# Tuning a minibinder against UPF0235 protein C1280_30155

The binder covers a patch of β-strands and adjoining loops on UPF0235 protein C1280_30155, from Planctomycetia. This surface offers a polar loop, a small hydrophobic area and a cluster of arginines.

Target sequence: MAAAVTAHAEGCTLAVRVQPKAKKNAVLGERASALRVSVTAPPEDGRANDAVLALLCDHFKLQRSQLALLSGQTNRNKVILVRGVTPQQLADLIPASDGDD

The starting design is a 93-residue helical minibinder that meets the target through helix 1, the loop after it, and helix 4.

Starting sequence: SRARRDARFDREVREMLRNDHPQFLDVAPQLIQIIINGGTQADLIAHLKKNHPKASPTIMQTVAVHIMQLRAQVDFDAEEEEAAAGGEGEENQ

Modelled complex:
């Protein structure tokens, strides 16, 4: 099971590290116990948080109501609640680790 | 070095608590020391439950997970810095 994913009573939590001011919004891969994502918005911008959540919905095929930002409002390191999925279901969709080049 | 990594971790944890979970700033030194001493996520949760018994289980788990994420990220960044500097005596002082 991916280190970025932790079991939770309502589903799981996903540890995310945001790379801001990127060329595009993208899910990158797991590194240092977090899923890396890139967004075009500046860091610590509320619109950046919305972009991260939208990107996760698109990647994991989730409804926005399944996601809640639990920690990291202004921090690049975020913890996000993902409702209604098992840790394994979420982990199966995380791109290969930093070792895949 | 370990001391430098621990200082970065200390700063990151306090910043996260200040910005996202200020109700737990009173126990920040203890949470930091637990992890520096080799403690686990469960140890963090136990300490939070002891000192803030009315806090939601979800929020206590969230803080503990975030602290573990910060530790992993700080250690990973330090290893990358050491590798990038490994061409000439980065640790031979």
């Amino acid at each position: 099971m991916a280190a970025a994913v932790t079991a939770h009573a309502e589903g799981c939590t996903l540890a995310v590290r945001v790379q801001p001011k990127a060329k595009k919004n993208a899910v990158l891969g797991e590194r240092a116990s977090a899923l890396r994502v890139s967004v075009t918005a500046p860091p610590e911008d509320g619109r950046a948080n919305d972009a991260v959540l939208a990107l996760l919905c698109d990647h994991f095929k989730l409804q926005r109501s399944q996601l809640a930002l639990l920690s990291g409002q202004t921090n690049r390191n975020k913890v996000i609640l993902v409702r209604g999925v098992t840790p394994q279901q979420l982990a199966d969709l995380i791109p290969a680790s930093d070792g895949d080049d | 070095s370990r001391a430098r990594r621990d200082a970065r971790f200390d700063r990151e944890v306090r910043e996260m608590l200040r910005n996202d979970h200020p109700q737990f700033l009173d126990v920040a030194p203890q949470l930091i020391q637990i992890i520096i001493n080799g403690g686990t996520q469960a140890d963090l949760i136990a300490h939070l439950k002891k000192n803030h018994p009315k806090a939601s289980p979800t929020i206590m788990q969230t803080v503990a997970v975030h602290i573990m994420q910060l530790r992993a990220q700080v250690d990973f960044d330090a290893e990358e810095e050491e590798a990038a500097a490994g061409g000439e005596g980065e640790e031979n002082q």

Each mutant is compared with the baseline, the best design so far. All structures and effects described here are predictions from a model, untested by experiment.

## D20L

Binder D20, in helix 1, rests against target S71 and G72 and hydrogen-bonds to the backbone of target G72 and Q73. Predicted binding strength for the D20L mutant is far lower than for the baseline. No reliable bound arrangement emerges, so its contacts cannot be read. Leucine has no hydrogen-bonding side-chain atoms, and probably leaves the target loop without a partner.

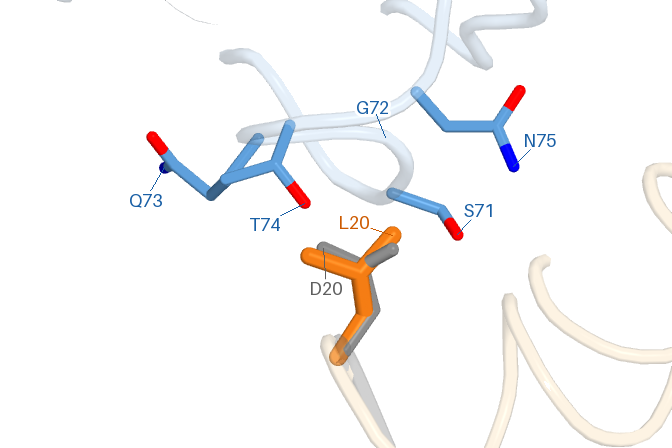
D20L laid onto the baseline pose beside target S71 to N75, with the old side chain gray, the new one orange and target residues blue. Here and below, any dashes link polar atoms that lie close in one sampled model; the discussion ignores those that don't recur across predictions.

## M16S

Binder M16, also in helix 1, only grazes target S71 and N75. The prediction is that M16S weakens binding. Serine makes no lasting target contact, and binder H21 and T62 stop packing against target S71, although binder Q73 gains a hydrogen bond to the backbone of target A32. Methionine may help to position the residues around it, and it stays.

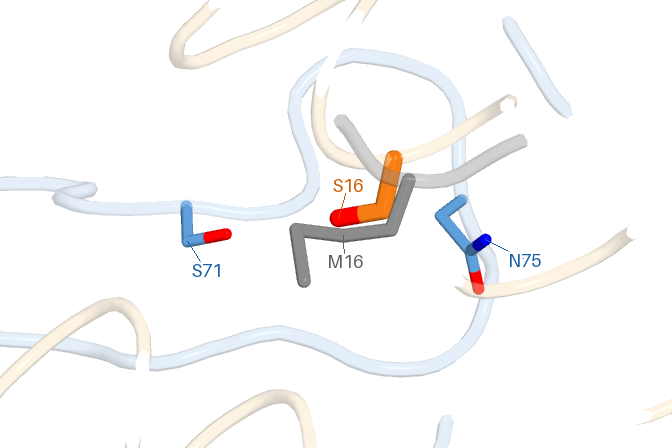
M16S near target S71 and N75.

## M60K

Binder M60 lies in helix 4 and has no persistent contact with the target. With M60K in place, predicted binding rises, and this mutant becomes the baseline. Lysine does not engage the target either, and binder T62 loses its packing against target S71, so the contacts do not explain the gain. A charged side chain may simply suit this position in the binder better.

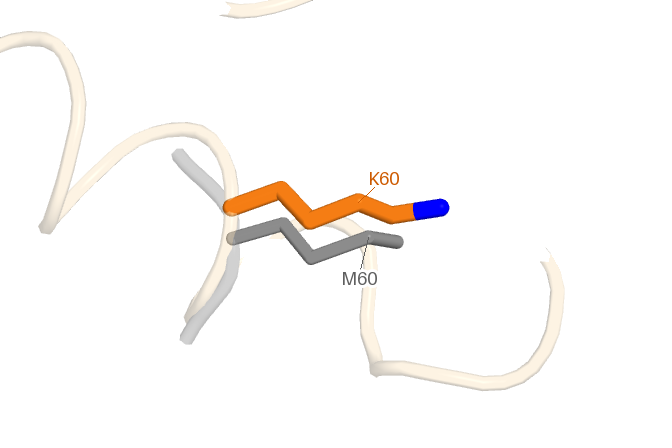
M60K, with no target residue close enough to draw.

## H21R

Binder H21, in the loop after helix 1, lies against target S71 and hydrogen-bonds to it. Modelled binding strength for H21R is lower than for the baseline. Arginine bonds to the backbone of target L70 instead. Binder D20, Q69 and Q73 gain hydrogen bonds, but binder T58 loses target H8 and binder T62 loses target V79. The longer side chain appears to shift the interface at a net cost.

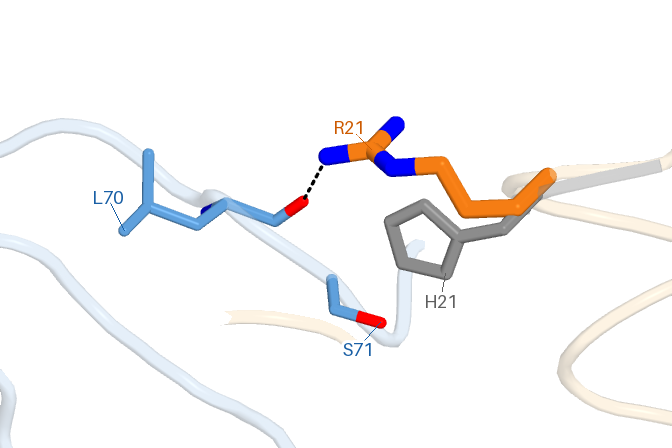
H21R beside target L70 and S71.

## H21N

This replacement puts a smaller polar residue in place of binder H21, the partner of target S71. H21N is expected to weaken binding greatly. Asparagine finds no stable target contact, and binder T58 loses its hydrogen bond to target H8, while binder E12 gains one to target N75. Neither asparagine nor arginine keeps hold of target S71, which suggests that histidine has the reach and shape for it.

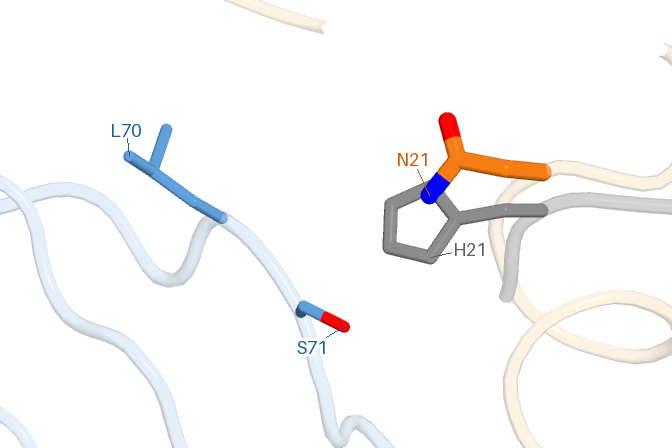
H21N beside target L70 and S71.

## Q69N

Binder Q69, in helix 4, packs against target A15 and N77 and hydrogen-bonds to the backbone of target V16. With Q69N in place, computed binding rises, and the replacement joins M60K in the baseline.

Asparagine, one methylene shorter, still touches target A15 but bonds to the backbone of target S33. Binder Q73 gains hydrogen bonds to target R36 and the backbone of target R31, and binder E12 gains one to target N75. Binder H66 and Q73 give up some packing, and binder T58 its hydrogen bond to target H8. The shorter amide may let helix 4 settle more favorably against the arginine cluster.

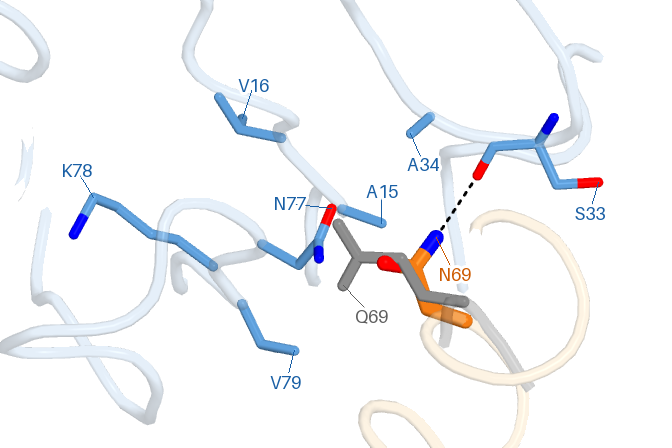
Q69N among target A15, V16, S33, A34 and N77.

## F76D

Farther along helix 4, binder F76 lays its ring against target R31, A32 and R36. Predicted binding strength for F76D is higher than for the baseline, so this replacement is carried forward too. Aspartate still packs against target R31 and A32, and it forms salt bridges with target R31 and R36. A carboxylate probably complements these positive side chains better than an aromatic ring does.

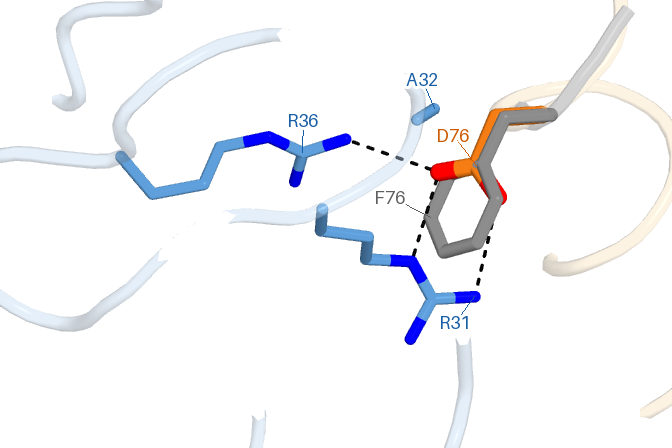
F76D facing target R31, A32 and R36.

## D76R

D76R reverses the charge of binder D76, which bridges target R31 and R36. The model indicates that it weakens binding sharply. Arginine keeps the packing against target R31 and A32, but the salt bridges disappear and its positive charge sits close to R31. Binder Q73 also loses its hydrogen bond to target R36. Since phenylalanine, aspartate and arginine all pack here, charge is the likely difference.

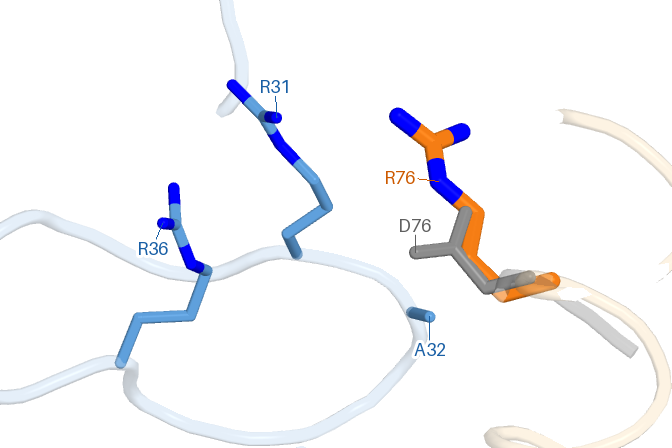
D76R facing target R31, A32 and R36.

## T62V

Binder T62, in helix 4, sits against target L70 and V79. With T62V in place, modelled binding falls. Valine exchanges a hydroxyl for a methyl group and touches the same residues, so the contacts offer no explanation. Hydrophobic neighbors apparently do not guarantee that a more hydrophobic side chain helps.

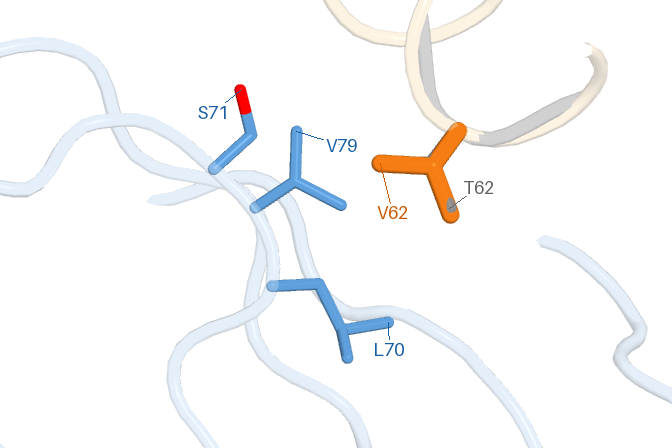
T62V near target L70, S71 and V79.

## Q73I

Binder Q73, in helix 4, hydrogen-bonds to target R17 and R36 and to the backbone of target R31 and A32, and it leans on target N77. Computed binding strength for Q73I is far below that of the baseline. The model cannot place this mutant on the target with confidence. An amide both donates and accepts hydrogen bonds, whereas isoleucine's side chain does neither, so the network is presumably lost.

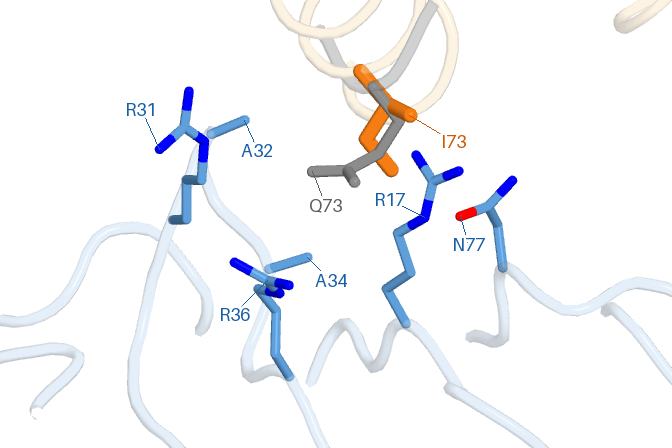
Q73I among target R17, R31, A32, R36 and N77.

## D20L in the M60K/Q69N/F76D background

Binder D20 still touches target S71 and G72 and bonds to the backbone of target G72 and Q73. The prediction is that D20L weakens binding severely here as well. Again there is no dependable pose. The gains in helix 4 seem unable to compensate for removing this polar anchor.

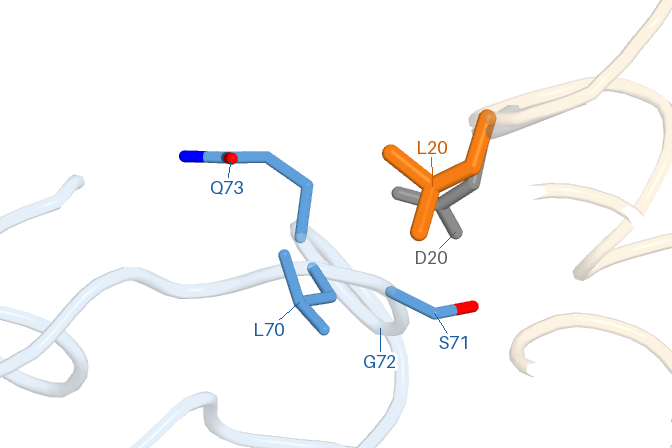
D20L laid onto the baseline pose beside target L70 to Q73.

## M16S in the M60K/Q69N/F76D background

Binder M16 now brushes only target S71. With M16S in place, predicted binding falls steeply. Serine again holds no target contact. Binder H21 loses its packing against target S71, binder H66 its hydrogen bond to that serine, and binder Q73 its bond to the backbone of target R31. These scattered losses suggest that methionine supports the interface indirectly.

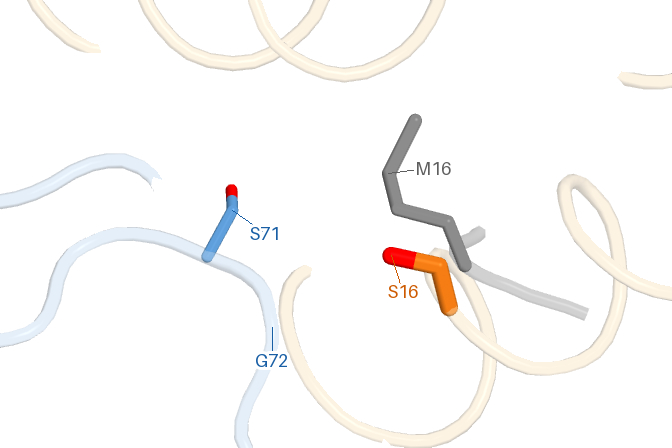
M16S near target S71 and G72.

## D20Y

Here tyrosine replaces binder D20, the partner of the backbone at target G72 and Q73. Modelled binding strength for D20Y is much lower than for the baseline, and the binder's placement becomes uncertain. Tyrosine can hydrogen-bond, but its hydroxyl lies beyond a bulky ring. Taken with leucine, it suggests that this loop prefers a compact carboxylate.

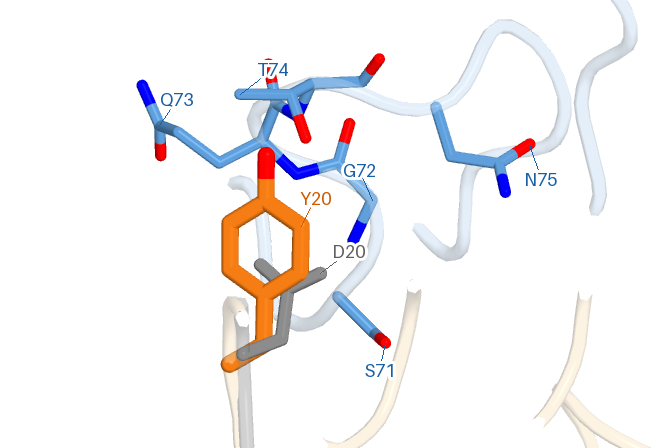
D20Y laid onto the baseline pose beside target S71 to N75.

## T62M

T62M lengthens the binder side chain that meets target L70 and V79. It is expected to weaken binding greatly. Methionine packs against target L70 and S71 and leaves V79. Binder H21 loses its packing against target S71, while binder Q73 gains packing against target R17. Methionine may crowd the histidine, which would explain why it fares worse than the threonine-sized valine.

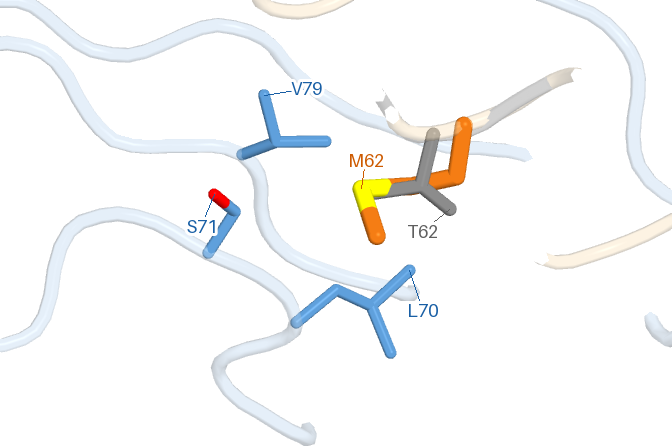
T62M near target L70, S71 and V79.

## M16W

M16W puts a large aromatic ring where binder M16 lightly touches target S71. With tryptophan in place, computed binding drops sharply, and no trustworthy complex is obtained. Both shrinking and enlarging this residue are unfavorable, so it may occupy a space suited to a flexible hydrophobic chain of moderate size.

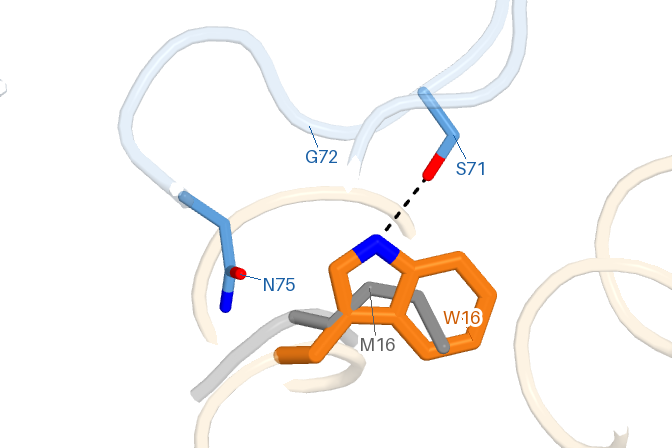
M16W near target S71, G72 and N75.

## E12A

Binder E12, in helix 1, hydrogen-bonds to target N75. Predicted binding strength for E12A is about level with the baseline, which is retained. Alanine loses the bond and only skims target N75. The bond probably contributes little, perhaps because water can satisfy both partners about as well.

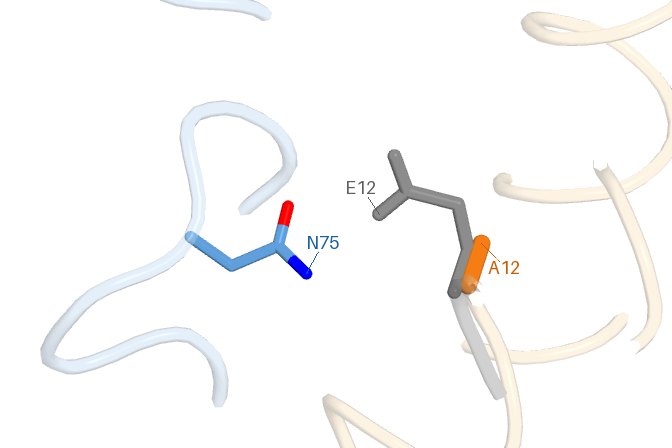
E12A beside target N75.

## Q73N

Q73N shortens the binder side chain that links target R17, R36 and the backbone of target R31 and A32. The model indicates that it weakens binding severely. Asparagine bonds to and packs against target R17 and N77, but loses the bonds to target R31, A32 and R36. Binder D76 also loses its salt bridge with target R36. Together with Q73I, this suggests that both polarity and length matter here.

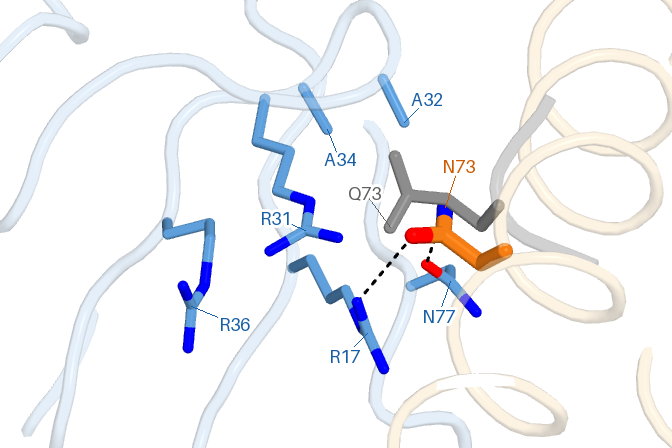
Q73N among target R17, R31, A32, R36 and N77.

## M60K/Q69N/F76D and what the target favors

The best design is M60K/Q69N/F76D. It is predicted to bind far better than the starting design, and its interface is modelled with confidence.

Final sequence: SRARRDARFDREVREMLRNDHPQFLDVAPQLIQIIINGGTQADLIAHLKKNHPKASPTIKQTVAVHIMNLRAQVDDDAEEEEAAAGGEGEENQ

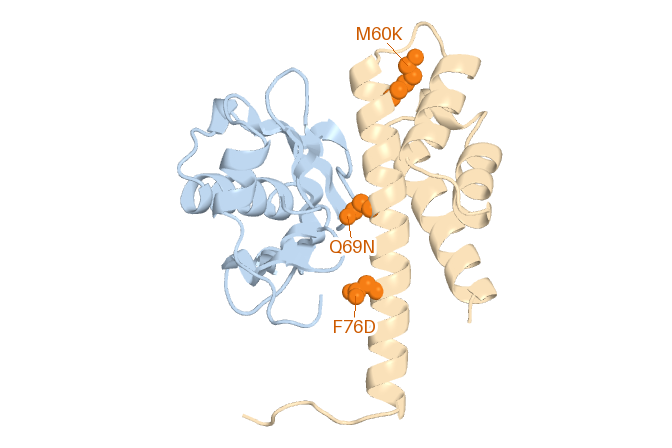
The final complex, with the target pale blue, the binder pale orange and the side chains of M60K/Q69N/F76D as orange spheres.

Around target S71 and the loop that follows it, the predictions favor closely fitted polar groups: aspartate at binder position 20 for the backbone and histidine at 21 for the serine. Methionine is preferred at binder position 16 despite its slight contact, whereas binder E12 appears dispensable.

In the middle of the site, the predictions favor threonine at binder position 62 against target L70 and V79, and the short amide of asparagine at 69 against target A15. Binder V65, H66 and L70 also pack in this region, but their preferences are untested. Away from the target, lysine is preferred to methionine at binder position 60.

At the target's R17, R31 and R36, the predictions favor glutamine's long hydrogen-bonding side chain at binder position 73 and a negative charge at 76, with binder D77 and E80 supplying further salt bridges. The binder changes to avoid are a positive charge at 76, a shorter or nonpolar residue at 73, hydrophobic or aromatic residues at 20, extra length at 62, and large changes of size at 16.